Target (Putative member c from Bilateria, possibly a single domain of it): MDVASTVAYFYPRLLPLHDVDVDAVDLPVALRCTAEKVREDGVYLLENGIHMFMWIGMAVDPDFLQNVFAQPVAVRIDIDKTALLELNTPISRRVRDIVARVRAERQRCMRLTLVRQGDKMELVFRQFLVEDRHGEASPSYVDFLCHLHKEIRNLLS

Starting minibinder (88 residues): SPGLKKLVKILERLIEQLDKIHKSPELDPKEEEEFHETQGEFMNLLIDLVKEGEDLKILLRMLRIFIAITNRYKKIMEKKIAKEEARN

The two are predicted to dock like this:
Amino acid sequence: MDVASTVAYFYPRLLPLHDVDVDAVDLPVALRCTAEKVREDGVYLLENGIHMFMWIGMAVDPDFLQNVFAQPVAVRIDIDKTALLELNTPISRRVRDIVARVRAERQRCMRLTLVRQGDKMELVFRQFLVEDRHGEASPSYVDFLCHLHKEIRNLLS
Amino acid sequence: SPGLKKLVKILERLIEQLDKIHKSPELDPKEEEEFHETQGEFMNLLIDLVKEGEDLKILLRMLRIFIAITNRYKKIMEKKIAKEEARN
Repeated sequence: MDVASTVAYFYPRLLPLHDVDVDAVDLPVALRCTAEKVREDGVYLLENGIHMFMWIGMAVDPDFLQNVFAQPVAVRIDIDKTALLELNTPISRRVRDIVARVRAERQRCMRLTLVRQGDKMELVFRQFLVEDRHGEASPSYVDFLCHLHKEIRNLLS
Repeated sequence: SPGLKKLVKILERLIEQLDKIHKSPELDPKEEEEFHETQGEFMNLLIDLVKEGEDLKILLRMLRIFIAITNRYKKIMEKKIAKEEARN
């Protein structure tokens, strides 16, 4: 696994798709990997070098859904499909290009999993939002700080 | 390595900011913005050091520390928000 894929494994890329410039060639700028960046009116690609998810909000602009998924509302999208439709719209081509380029960056062909807001797979998707992880039994704040200071001393000693 | 030392200083700054936020009695949007800016600085430098071929094992350990700090920050913020809502 190359270096970029290893970093993505530990801190996945969260790429917004709903507001991309259809004429641009570069990948959109990655968001911080947290649910706070995931809006109900947005569509996002999350990938970690092994898994690739496309999260679809329930309040996404109907024009986007129609031009990418051929459906006017999120509830009608067939999330069991593993390939994007090849519609002749600028946004469909842009989204497919983004997915293809993320795949080309990895040493494996990542399967695209569609995740609709509110469906069971959303729980799996949320596990990859690494900034949101809370331990079940969290240490006290003082113990947490002590642990961090010890870890930092050990990094450079 | 100067790059690794700089990244450690950013982690130390995040811990200082976290402690300040933890000790503050109320929500302060400026403290939150500064924390988020420092998070961005960490990630940008981390990515640059990965591209420059720095020791991946050390970088991943620093990334784990960053994630832990961020997780605790969210827990602290959740408590502050709940306290502010209860005061209404």

The starting binder sets three helices against a largely helical site. Its first and third helices meet the target stretch from Tyr141 to Leu156, while its second and third reach a region that includes target Tyr11, Arg32 and Glu131. All structures and binding effects described here come from computation rather than measurement. Each design adds one mutation to the parent sequence, meaning the best design up to that point.

Q: What does R72L do in the binder's third helix?

A: R72L is predicted to impair binding. Binder Arg72 hydrogen-bonds to the backbone of target Pro139 and rests against target Phe144. Leucine is shorter and has no side-chain donor, which may explain the loss, although the variant cannot be placed reliably on the target.

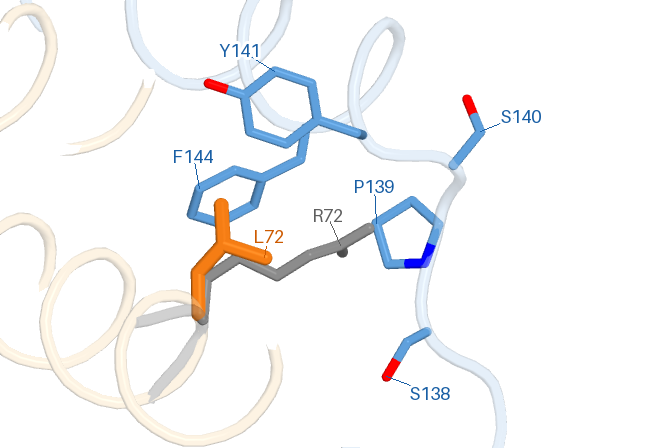
R72L near target Pro139 and Phe144, with the old side chain in gray, the new one in orange and target residues in blue. The close-ups each come from a single predicted structure, whose polar contacts are dashed; the discussion ignores those that don't recur across predictions.

Q: How does V8A, in the first helix, compare with the parent sequence?

A: It is predicted to be tolerated, scoring about level. Alanine touches target Leu156 just as valine does, so the extra bulk seems dispensable here. Elsewhere, binder Leu18 and Arg64 pick up target Tyr141 and Phe10, while binder Val50 and Ile65 lose target Val3 and Leu155. The parent keeps Val8.

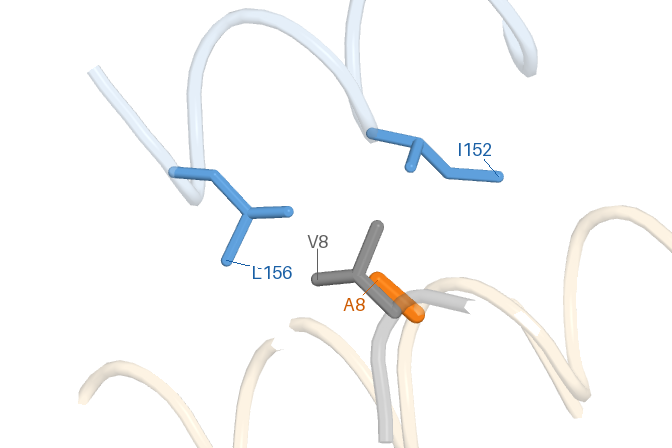
V8A beside target Ile152 and Leu156.

Q: What follows from I76T in the third helix?

A: The calculation strongly disfavors it. Binder Ile76 lies against the ring of target Tyr141. Threonine is also branched, but it is smaller and polar, so it probably covers the ring less well. No dependable model of the complex is available to check this.

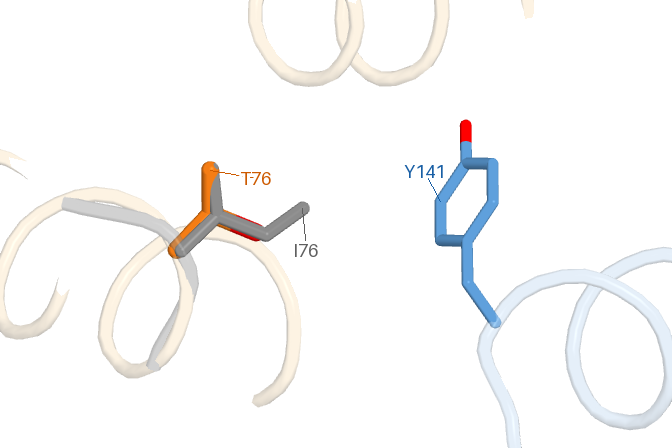
I76T with target Tyr141.

Q: How does R72K fare?

A: R72K scores below the parent sequence. Lysine keeps the positive charge but lacks arginine's flat, multi-donor tip, which may be what lets one side chain both bond to the target's Pro139 backbone and lie on its Phe144. The variant's placement is uncertain, but charge alone appears insufficient.

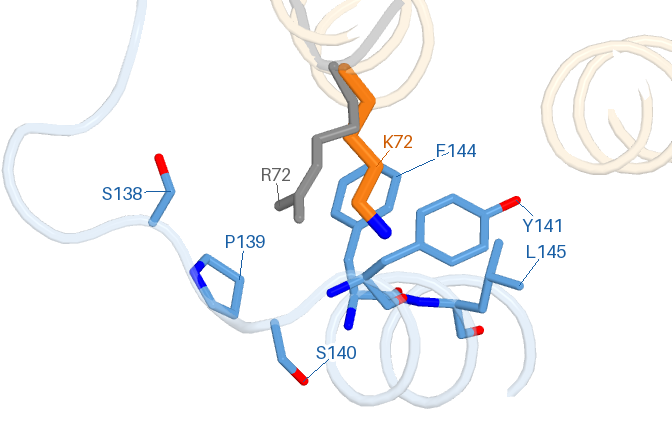
R72K near target Pro139, Tyr141 and Phe144.

Q: What is the effect of D19E in the first helix?

A: It is predicted to be very damaging. Binder Asp19 both touches target Tyr141 and hydrogen-bonds to it. Glutamate carries the same acidic group one carbon farther out, plausibly overshooting that bond, though the calculation settles on no trustworthy arrangement.

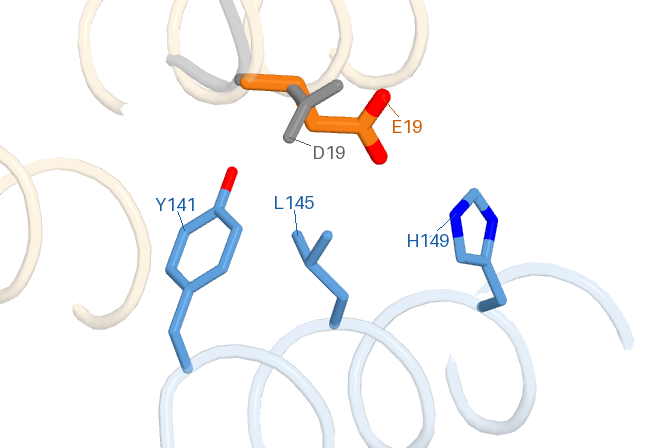
D19E with target Tyr141, Leu145 and His149.

Q: And I15V, one turn earlier in that helix?

A: I15V is predicted to improve binding and becomes the parent sequence. Valine keeps isoleucine's contact with target Leu148. Binder Val8 and Ile58 now reach target Leu155, binder Ile65 reaches target Ile152, and binder Lys74 no longer sits close to the like-charged target Arg32. Removing one carbon may let the helices settle more closely against this hydrophobic surface.

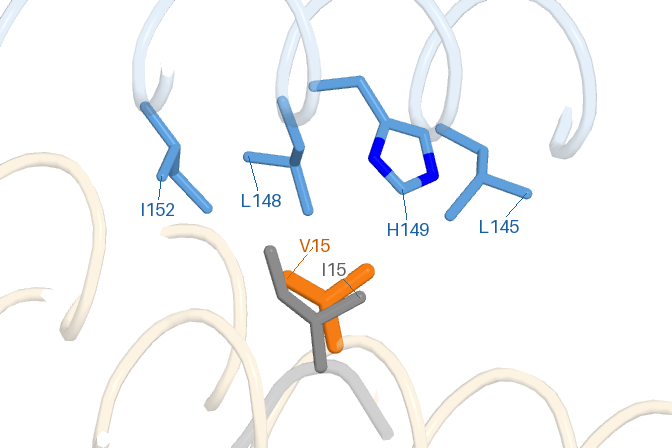
I15V among target Leu145, Leu148, His149 and Ile152.

Q: What happens with I58F in the third helix?

A: The calculation disfavors I58F. Binder Ile58 contacts target Leu155 in the parent. Phenylalanine is hydrophobic too, but its broad, rigid ring may fit this spot poorly. That remains a guess, since the variant's position on the target is unresolved.

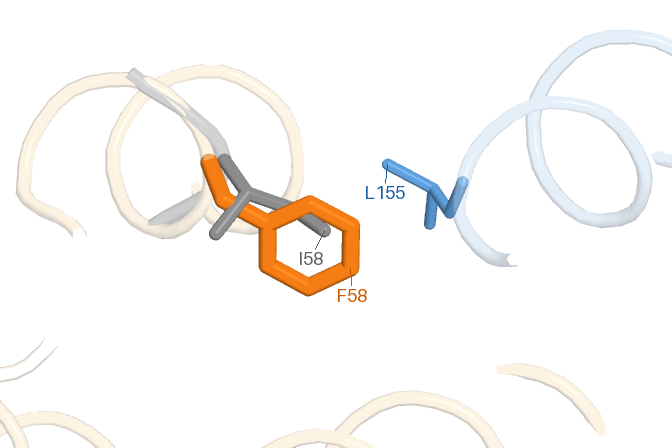
I58F beside target Leu155.

Q: How does the nearby mutation M62L score?

A: It scores far below the parent sequence. Binder Met62 also leans on target Leu155. Its flexible, unbranched chain may fill a space that branched leucine cannot, but without a reliable model of the variant, the size of the drop is unexplained.

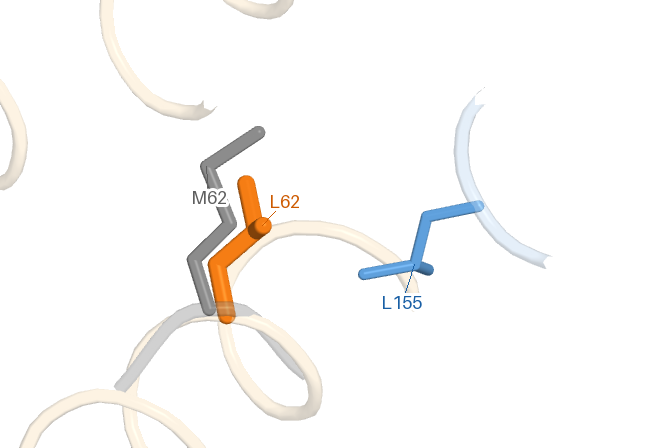
M62L beside target Leu155.

Q: What does the calculation make of R72F?

A: R72F is predicted to be damaging. The new ring lies against target Tyr141 and Phe144, but the hydrogen bond to the target's Pro139 backbone is gone. Binder Lys75 gains a bond to target Ser138, while binder Ile76 loses target Tyr141. Together with the leucine and lysine results, this suggests that the position rewards arginine's combination of packing and hydrogen bonding.

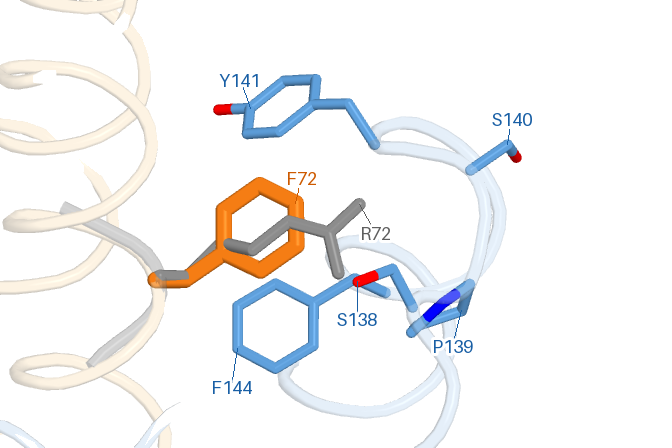
R72F with target Ser138, Pro139, Tyr141 and Phe144.

Q: What comes of R61D in the third helix?

A: R61D is predicted to impair binding severely, and it yields no dependable complex. Binder Arg61 lies along target Leu155. Aspartate offers little carbon chain for that contact, and it brings a negative charge into the neighborhood of target Glu151; either could contribute.

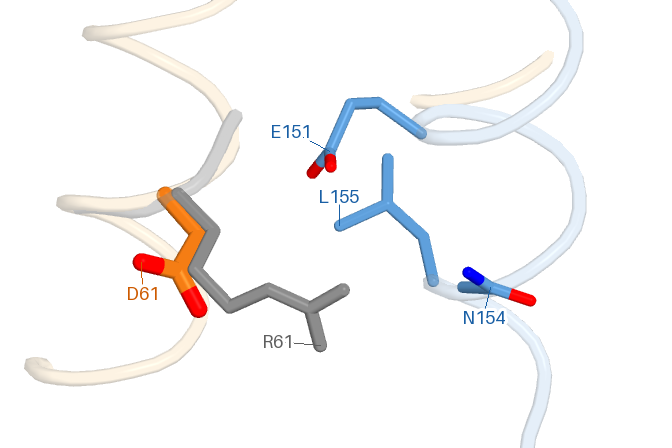
R61D near target Glu151, Asn154 and Leu155.

Q: How does Q39D, in the second helix, turn out?

A: It is heavily disfavored by the calculation. Binder Gln39 rests on target Arg32 and hydrogen-bonds to it. An acid might seem a natural partner for arginine, but aspartate is shorter, and target Glu131 is also nearby. Poor reach or repulsion is possible, though the model is too uncertain to say.

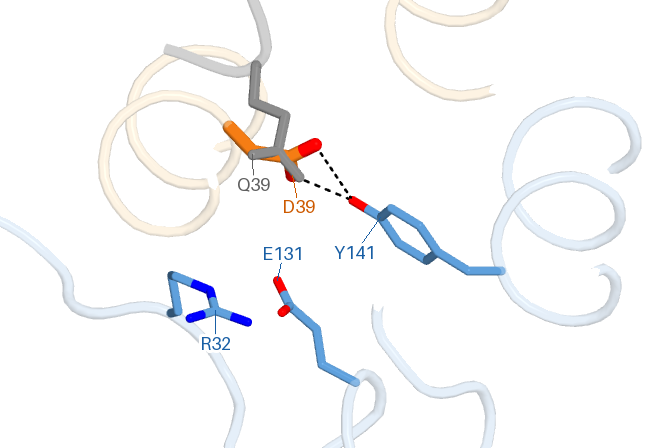
Q39D with target Arg32, Glu131 and Tyr141.

Q: What about R61E?

A: This design scores below the parent sequence. The binder adopts a different pose, in which Glu61 has no consistent target partner to replace arginine's contact with target Leu155. Both acids lose ground here, which suggests that negative charge is unwelcome; glutamate's longer chain may account for its smaller loss.

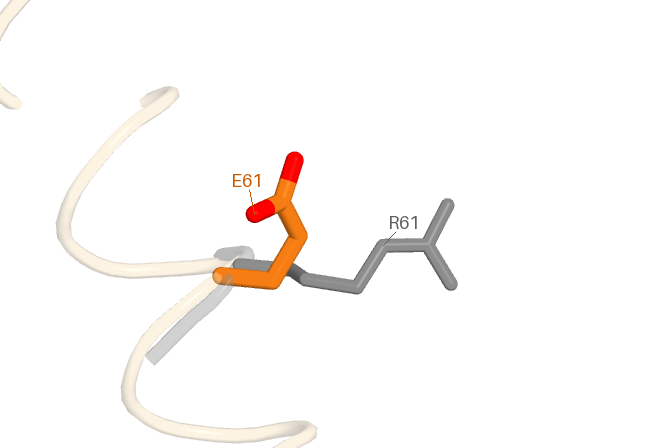
R61E, with no target residue close enough to be drawn.

Q: What is predicted for A68R in the third helix?

A: A68R is predicted to be tolerated, with no clear gain, and is not carried forward. Binder Ala68 sits against target Phe144, whereas arginine makes no lasting target contact and the binder docks differently. The contacts do not explain the level result, and it does not show that arginine fits the parent's pose.

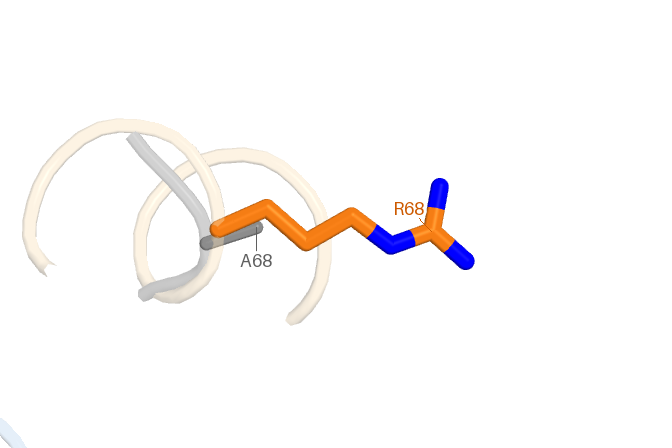
A68R, with no target residue near enough to appear.

Q: How does T70D, also in the third helix, compare?

A: T70D is predicted to be highly advantageous and becomes the parent sequence. Binder Thr70 lies against target Glu131, while Asp70 only grazes target Ile50 as the binder shifts. In the second helix, Gln39 and Met43 leave target Arg32 and Tyr11 for target Ile50, and His36 meets target Arg108. The gain probably comes from this repositioning, since the aspartate itself touches so little. Repulsion from target Glu131 may encourage the move.

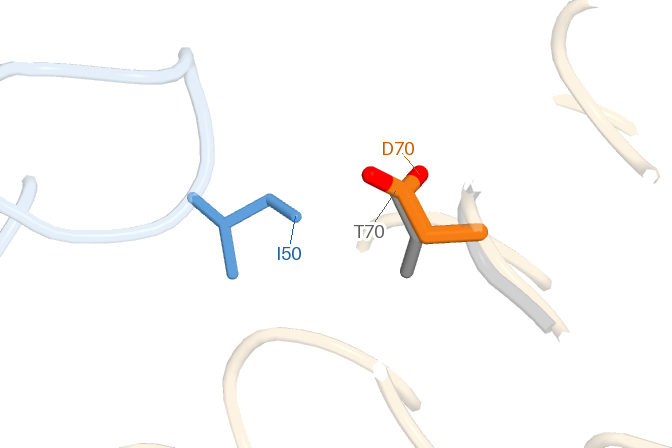
T70D near target Ile50.

Q: What does E85F do near the binder's C-terminus?

A: The calculation is about neutral on E85F, so the parent keeps Glu85. Glutamate only brushes target Val3, while phenylalanine lies against target Met1, Asp2 and Val3. Binder Glu78 also trades its contact with target Phe10 for a hydrogen bond to target Tyr11. Added contact at this edge brings no clear predicted benefit, perhaps because the end of the target chain is flexible.

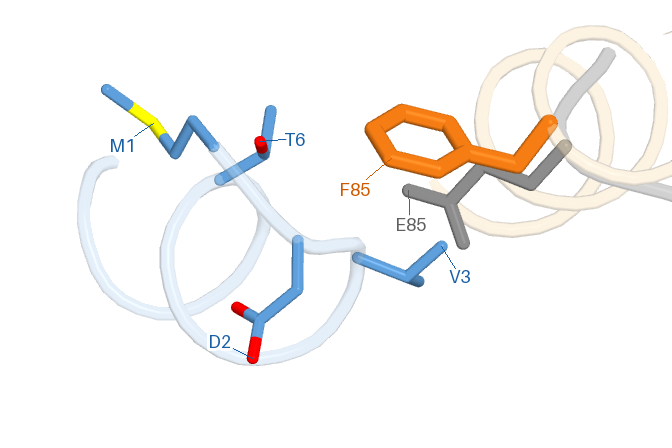
E85F with target Met1, Asp2, Val3 and Thr6.

The best design overall carries I15V and T70D. It scores far above the starting binder, and its interface is predicted with confidence.

Final sequence: SPGLKKLVKILERLVEQLDKIHKSPELDPKEEEEFHETQGEFMNLLIDLVKEGEDLKILLRMLRIFIAIDNRYKKIMEKKIAKEEARN

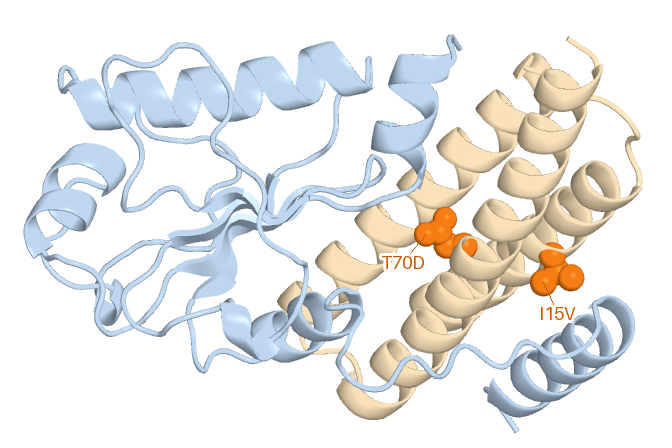
The final complex, with the target in pale blue, the binder in pale orange and the side chains that differ from the start as orange spheres.

Q: What does this target want from a binder?

A: The predictions favor well-fitted hydrophobic side chains along target Leu148, Ile152 and Leu155. That means valine over isoleucine at binder position 15, with Ile58 and Met62 retained alongside Ile65 and Ile69. Around target Pro139, Tyr141 and Phe144, they favor precise hydrogen bonding from binder Asp19 and Arg72. Binder Ile76 is also preferred to threonine, as judged in the starting pose.

They also favor aspartate at binder position 70, apparently for the pose that accompanies it. In that pose, binder Met43, Ile47, Leu60, Leu63 and Ile67 cover a patch formed by target Ile50, Phe53, Met121, Val124 and Phe128. Binder Asp48 forms a salt bridge with target Arg111, and binder Met77 and Ile81 rest on target Phe10. These contacts are modelled but not individually tested.

The mutations to avoid, all assessed before that shift, are acids at binder position 61, aspartate at 39, phenylalanine at 58, and leucine, lysine or phenylalanine at 72. Even mild-looking swaps such as D19E and M62L carry large predicted costs, while an aromatic ring at position 85 adds contact without a clear predicted gain.